The starting design was a 115-residue nanobody modelled against an SseB family protein from Kitasatospora, possibly a single domain of it. Every structure and effect described here was computed, and none was measured.

Target: MSTQVDGSGVTVGALDLARGIEAVYGGRGDSRGLTGLLRSATVLCPLVDDEPLVAESGSIRWIYAFTDEAALARFAVARGAGDRPWDFARVEGHRLLDVAVPALGGPGGVAVNVGSPAPMPFPAMGTLGTLSSRAAVAR

Starting nanobody, numbered sequentially along the chain: QVQLVESGGGLVQAGGSLRLSCAASGFTRSPSKMYWYRQAPGKEREWVAAIFLIFGLLEYADSVKGRFTISRDNAKNTVYLQMNSLKPEDTAVYYCYVRKGGDYWGQGTQVTVSA

Here is the predicted structure of the unmutated complex.
């Protein structure tokens, strides 16, 4: 996929993640590398009163994350909230998966670019057992 | 009810140290971010430090960097402010603050630093 330049190419990493997700949707990509791209990327995590924005679907809690401000803006518009600024934190994906998701307590993951044509769930490792081989993410 | 209770203030000589505590209760889940502010007489309340533990962020105002350390005991849901090398200019009421479903302030604890 992409190469990070000089260790400061965090924006490049998020672009590679977005492009990797879109390639999977277009039938041109392999989903097996996407978690690695997320883990090394810096993404935007919207905040509500200094808390990560979380949605619950079935028994799974999803922290929302976005590859850039445009992706966040599309989400805000889709929610009818495009008329106000969103607070967000810039955070590496591995910190979301390894620290923030476990802090929610119970099955969880990160949902990237919700409200776009190419949303992608990333369940945390313990959550994989909760997502059966045929279970829908929204279950 | 949500409640923030500060303690640990007092009178101390310049160059001395104090440790402030803020106990948070009444939240369904522990706040992800907690702040310290201070207000000197006749001045506006100013930010001092913040801890955003789940993102590994500790933040300090320039005026206190290197002298103050914010930390958190998750088991007790308590945030601390270790204040070293205190100066008379640090004299103020110190407030704990949380933003989580509302704005919550503690009652404040007085810190007085004598020359």
């Amino acid at each position: 996929m992409s190469t990070q330049v000089d260790g400061s190419g965090v924006t490049v990493g998020a672009l590679d993640l977005a492009r990797g997700i879109e390639a999977v949707y277009g039938g041109r990509g392999d989903s097996r590398g996407l978690t690695g791209l997320l883990r090394s990327a810096t993404v935007l995590c919207p905040l509500v009163d200094d808390e990560p924005l979380v949605a619950e679907s079935g028994s799974i809690r999803w922290i929302y994350a976005f590859t850039d401000e445009a992706a966040l803006a599309r989400f805000a518009v889709a929610r009818g909230a495009g008329d106000r600024p969103w607070d967000f934190a810039r955070v590496e994906g591995h910190r979301l998966l390894d620290v923030a998701v476990p802090a929610l307590g119970g099955p969880g993951g990160v949902a990237v670019n919700v409200g776009s044509p190419a949303p992608m769930p990333f369940p945390a490792m313990g959550t994989l057992g909760t997502l059966s081989s045929r279970a829908a993410v929204a279950r | 009810q949500v409640q923030l209770v500060e303690s640990g203030g007092g009178l101390v000589q310049a160059g001395g140290s104090l440790r402030l505590s803020c106990a948070a209760s009444g939240f369904t889940r522990s706040p992800s971010k907690m702040y310290w502010y201070r207000q000197a007489p006749g001045k506006e309340r100013e930010w001092v430090a913040a801890i955003f533990l789940i993102f590994g962020l500790l933040e300090y105002a320039d005026s206190v960097k290197g002298r103050f350390t914010i930390s958190r005991d998750n088991a007790k849901n308590t945030v601390y402010l270790q204040m070293n090398s205190l100066k008379p200019e640090d004299t103020a009421v110190y407030y704990c603050y949380v933003r989580k479903g509302g704005d919550y302030w503690g009652q404040g604890t007085q810190v007085t630093v004598s020359a």

CDR1 and CDR3 of the nanobody met an acidic target loop. S32, K33, Y35 and K100 engaged target D50 and E51, while R99 touched target D49 and formed a salt bridge with D87. In CDR2, F52, I54 and F55 covered a nonpolar patch made of target C45, L47, P52, A89 and V91, beside the helix carrying R95. Each mutant was compared with its parent, the best design up to that point.

## Mutant I54Y

I54Y, in CDR2, was predicted to be harmless. Isoleucine had packed on target P52, with a backbone hydrogen bond to R95. Tyrosine lost that bond but reached helix residues A100 and A103 as well as P52. Hydrogen bonds also shifted along the acidic loop, so gains and losses may have cancelled. The parent was kept.

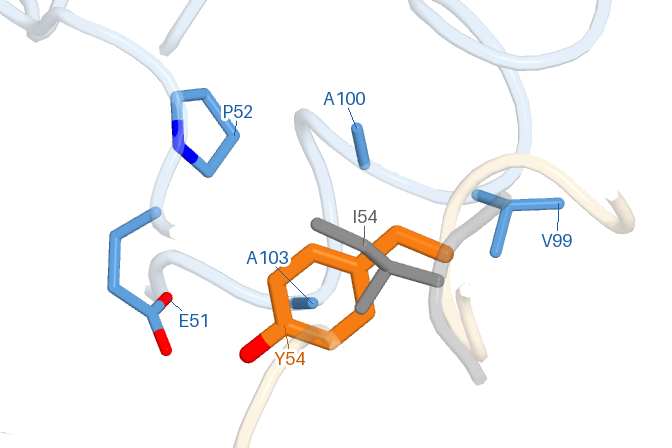
I54Y near target P52, A100 and A103, with the old side chain gray, the new one orange and target residues blue. Throughout, dashed lines are the polar contacts of just the one model drawn; the description keeps to bonds found in a majority of the models.

## Mutant P31K

P31K, in CDR1, left predicted binding about level. Proline had only grazed target E51. Lysine lay against it without forming a salt bridge, and binder S32 lost its backbone hydrogen bond to E51. The mutation was not retained.

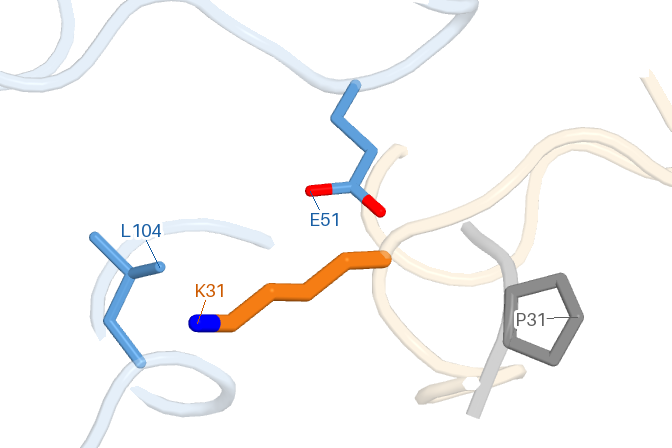
P31K near target E51 and L104, with the old binder overlaid on the new pose.

## Mutant I54L

I54L was predicted to be tolerated. Leucine kept the contact with target P52, added A100 and lost the backbone bond to R95. The two aliphatic side chains seemed interchangeable here, and isoleucine stayed.

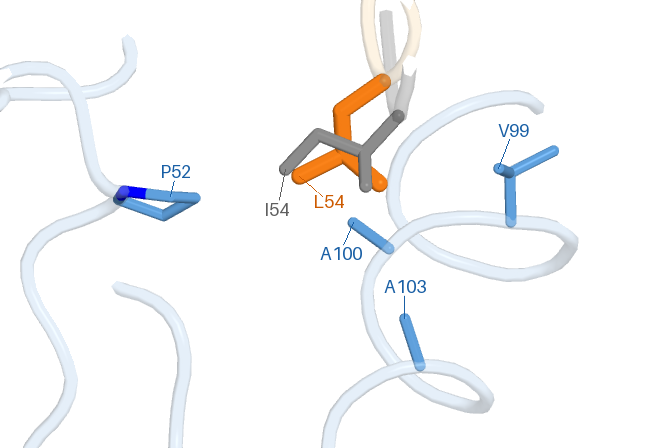
I54L beside target P52, V99, A100 and A103.

## Mutant I54G

I54G also scored level with the parent. Glycine gave up the contacts with target P52 and R95 but made a backbone-to-backbone hydrogen bond with A100. Since the side chain could be removed, isoleucine probably contributed little. The parent was unchanged.

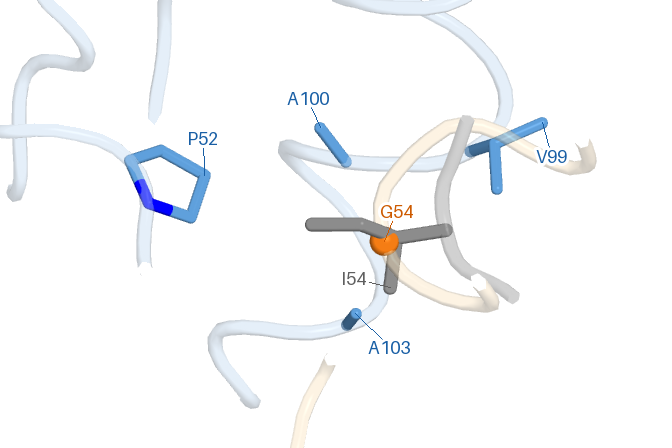
I54G beside target P52, V99, A100 and A103.

## Mutant D103H

D103H, in CDR3, was predicted to improve binding. Neither residue touched the target consistently, so the contacts did not explain the gain. Removing a negative charge from a binder facing an acidic loop may have helped. This mutant became the parent.

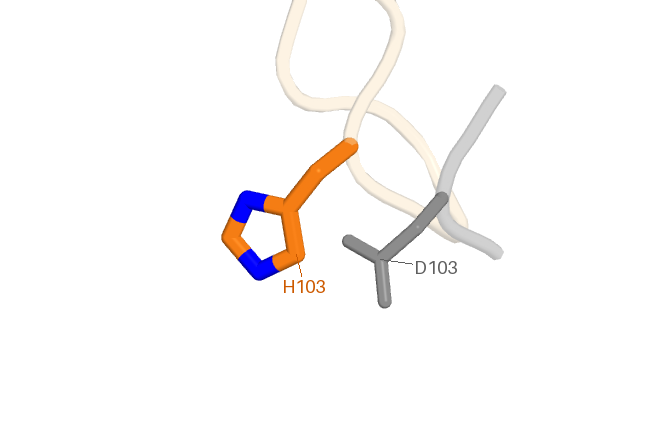
D103H, with no target residue near enough to be drawn.

## Mutant F52R

F52R, in CDR2, was predicted to be severely damaging. In the parent, the phenyl ring rested on target L47 and A89. Arginine abandoned both for a salt bridge with D50. An exposed ion pair competes with water and probably could not repay the lost nonpolar packing. F52 was kept.

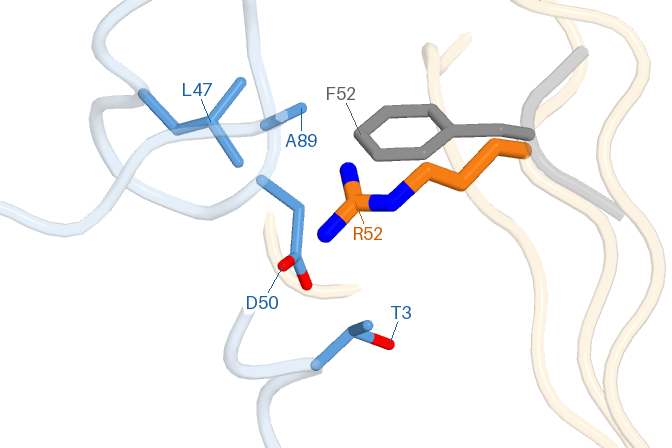
F52R with target L47, D50 and A89.

## Mutant S32I

S32I, in CDR1, gave a large predicted loss. Serine had hydrogen-bonded to target E51 through both backbone and side chain. The mutant could not be placed reliably on the target, leaving its contacts unknown. A branched, nonpolar side chain may fit poorly against this polar loop, and it was dropped.

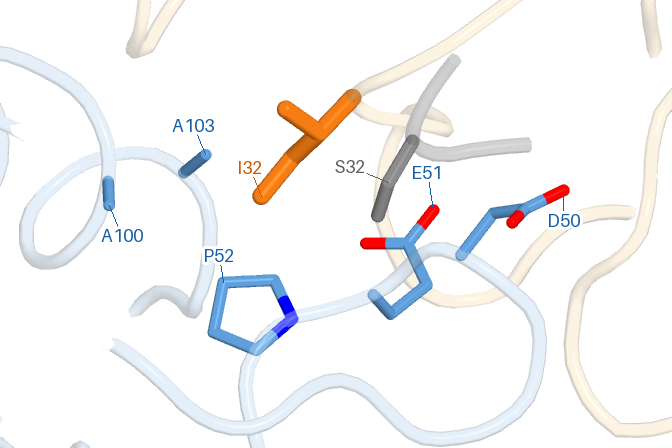
S32I near target D50, E51 and P52.

## Mutant F55E

F55E, in CDR2, was predicted to impair binding greatly. The parent's ring sat among target C45, P52, A89, V91, L96 and A100, whereas glutamate touched only R90 and V91. A carboxylate is costly to bury and probably left this hydrophobic pocket unfilled. New backbone bonds from binder L53 and I54 to target R95 did not compensate, and F55 stayed.

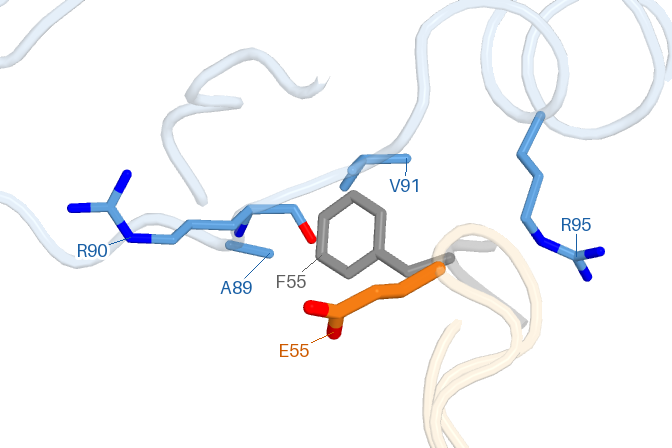
F55E near target A89, R90, V91 and R95, with the old binder overlaid on the new pose.

## Mutant S32G

S32G was predicted to be harmful. Glycine lost both hydrogen bonds to target E51 and only brushed D50 and E51, while binder K100 stopped packing on E51. Taken with S32I, this suggested that the position needed a polar side chain to hold the loop. Serine was retained.

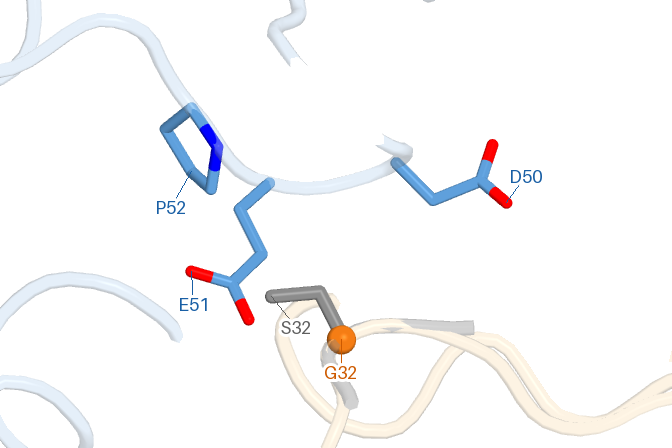
S32G beside target D50, E51 and P52.

## Mutant I54F

I54F produced a predicted gain. In the current parent, isoleucine touched target P52 and A100. Phenylalanine added I63, A103 and L104, and binder F52 gained contact with P52. Broader coverage of the nonpolar helix face was the likely benefit. Tyrosine, tried in an earlier parent, had brought no gain, perhaps because its hydroxyl suited that surface less well. F54 was carried forward.

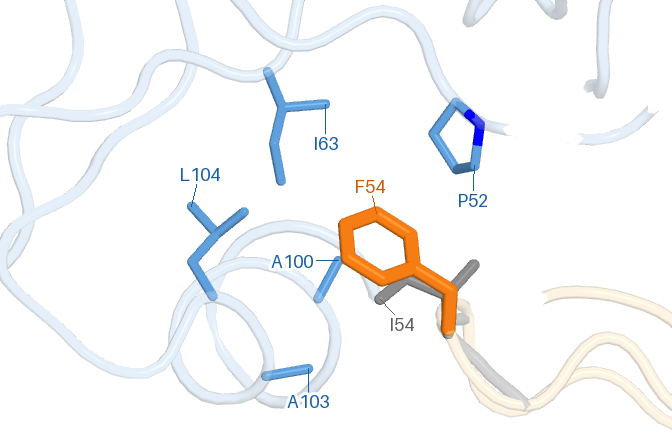
I54F among target P52, I63, A100, A103 and L104.

## Mutant S32N/L57N

S32N/L57N, spanning CDR1 and CDR2, scored above the parent. N32 kept the backbone bond to target E51, replaced serine's side-chain bond to E51 with one to the D50 backbone, and packed on E51 and P52. N57 exchanged leucine's packing on target R95 for a hydrogen bond to the R90 backbone. Binder F54 also shifted from target P52 and I63 toward V99.

Asparagine's amide is well suited to pairing with exposed backbone, which could explain a benefit at either site. The two contributions could not be separated, and both mutations entered the parent.

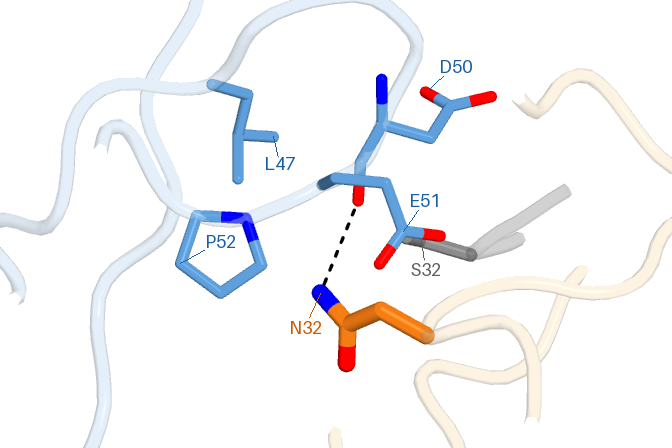
S32N beside target L47, D50, E51 and P52.

## Mutant G56Q

G56Q, in CDR2, was predicted to impair binding. Glycine had scarcely met target R95. Glutamine packed against it, but binder F55 lost its backbone hydrogen bond to that same arginine. Glycine may permit a loop shape that a side chain disturbs, and it was kept.

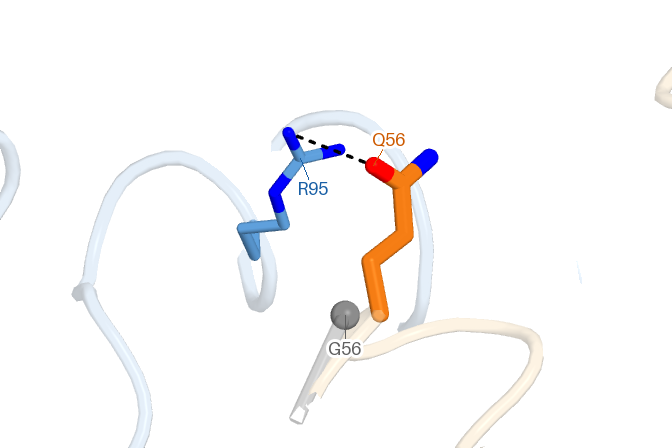
G56Q beside target R95.

## Mutant F52V

F52V was predicted to be very harmful. Valine lost the ring's contacts with target L47 and A89 and made no lasting ones of its own. Binder F55 also left target P52, and N57 lost its bond to target R90. Together with F52R, this implied that the site needed both reach and nonpolar character. The parent stood.

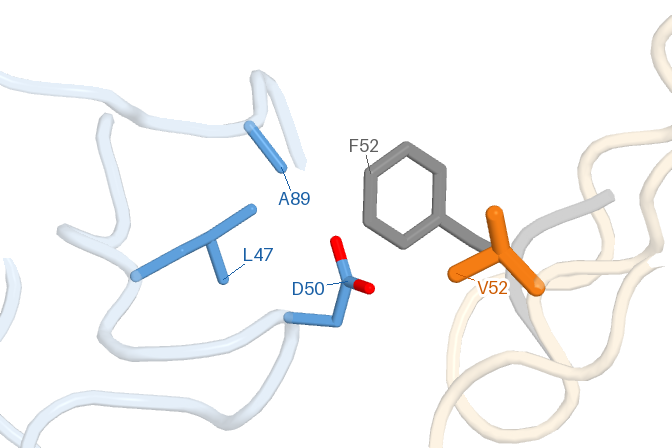
F52V with target L47, D50 and A89.

## Mutant Y35K

Y35K, in CDR1, was predicted to be harmless. Tyrosine had packed on target D50 and hydrogen-bonded to it. Lysine formed a salt bridge instead, but binder R99 lost the one it had by now made with D50. One ion pair apparently just replaced another, and Y35 remained.

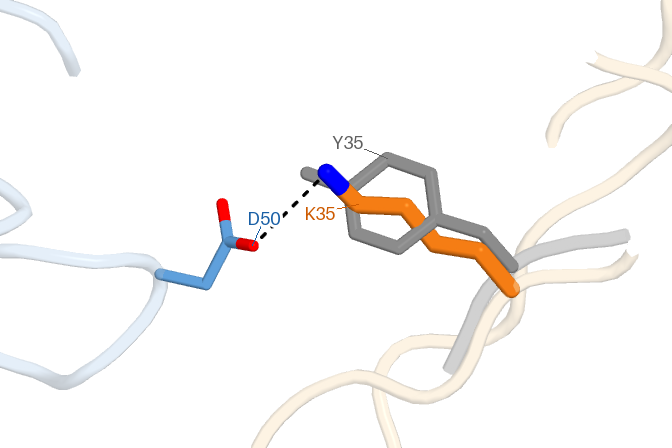
Y35K beside target D50.

## Mutant F55W/G56L

F55W/G56L scored far below the parent. Tryptophan kept most of the pocket contacts but lost target C45, and it packed on R95 in place of the backbone hydrogen bond. L56, like glycine, hardly touched R95. Binder F52 lost target A89, and N57 lost its bond to target R90. The larger ring, the loss of glycine or both may have distorted CDR2. Neither mutation was kept.

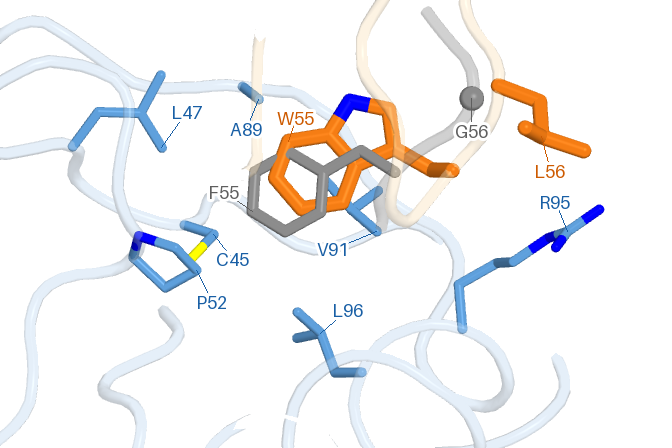
F55W/G56L among target C45, L47, P52, A89, V91, R95 and L96.

## Mutant N32S/K100R

N32S/K100R, spanning CDR1 and CDR3, gave a predicted loss. Serine regained its side-chain bond to target E51 but gave up asparagine's contacts with the D50 backbone and P52. R100 preserved the salt bridge to E51 without lysine's packing. Either change could have been responsible, and both were discarded.

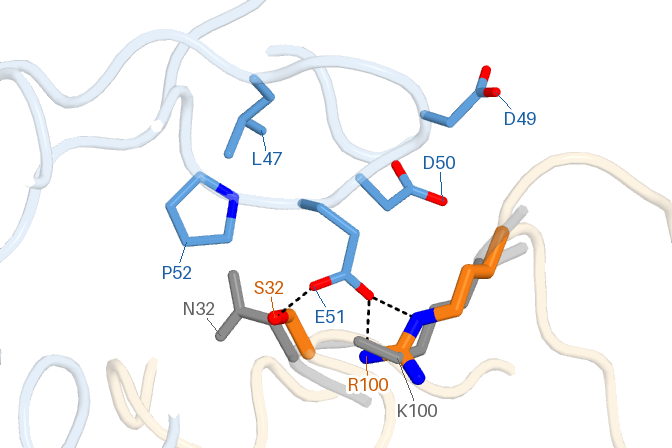
N32S/K100R along target L47, D49, D50, E51 and P52.

## The resulting design

The best design carried S32N/I54F/L57N/D103H. It scored far above the starting nanobody, and its interface was predicted with confidence.

Final nanobody: QVQLVESGGGLVQAGGSLRLSCAASGFTRSPNKMYWYRQAPGKEREWVAAIFLFFGNLEYADSVKGRFTISRDNAKNTVYLQMNSLKPEDTAVYYCYVRKGGHYWGQGTQVTVSA

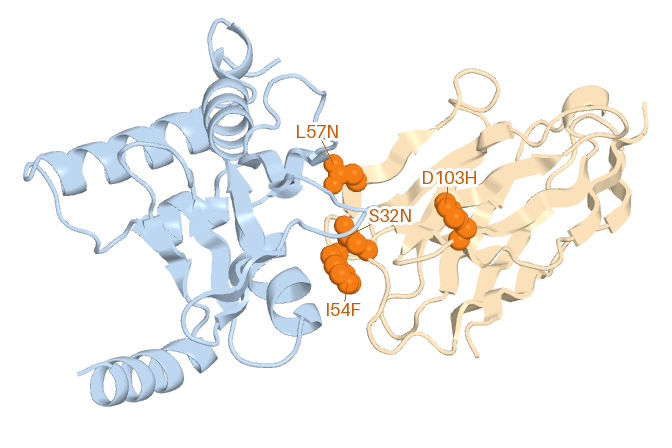
The final complex, with the target pale blue, the binder pale orange and side chains that differ from the start as orange spheres.

## What the target favored

The predictions favored three phenylalanines in CDR2. F52 covered target L47 and A89, F55 filled the pocket lined by target C45, V91 and L96, and F54 lay on the target helix at V99, A100 and A103. Position 54 tolerated varied side chains, whereas every mutant altering 52 or 55 fared much worse.

Around this core, the models favored polar partners. Binder N32 and N57, adopted together, bonded to the target backbone, while K33, Y35, R99 and K100 met the acidic loop at target D49 to E51. Away from the contacts, histidine was preferred to aspartate at binder position 103.

The changes to avoid, by these predictions, were charge at 52 or 55, a small side chain at 52, isoleucine or glycine at 32, and added bulk around 55 and 56.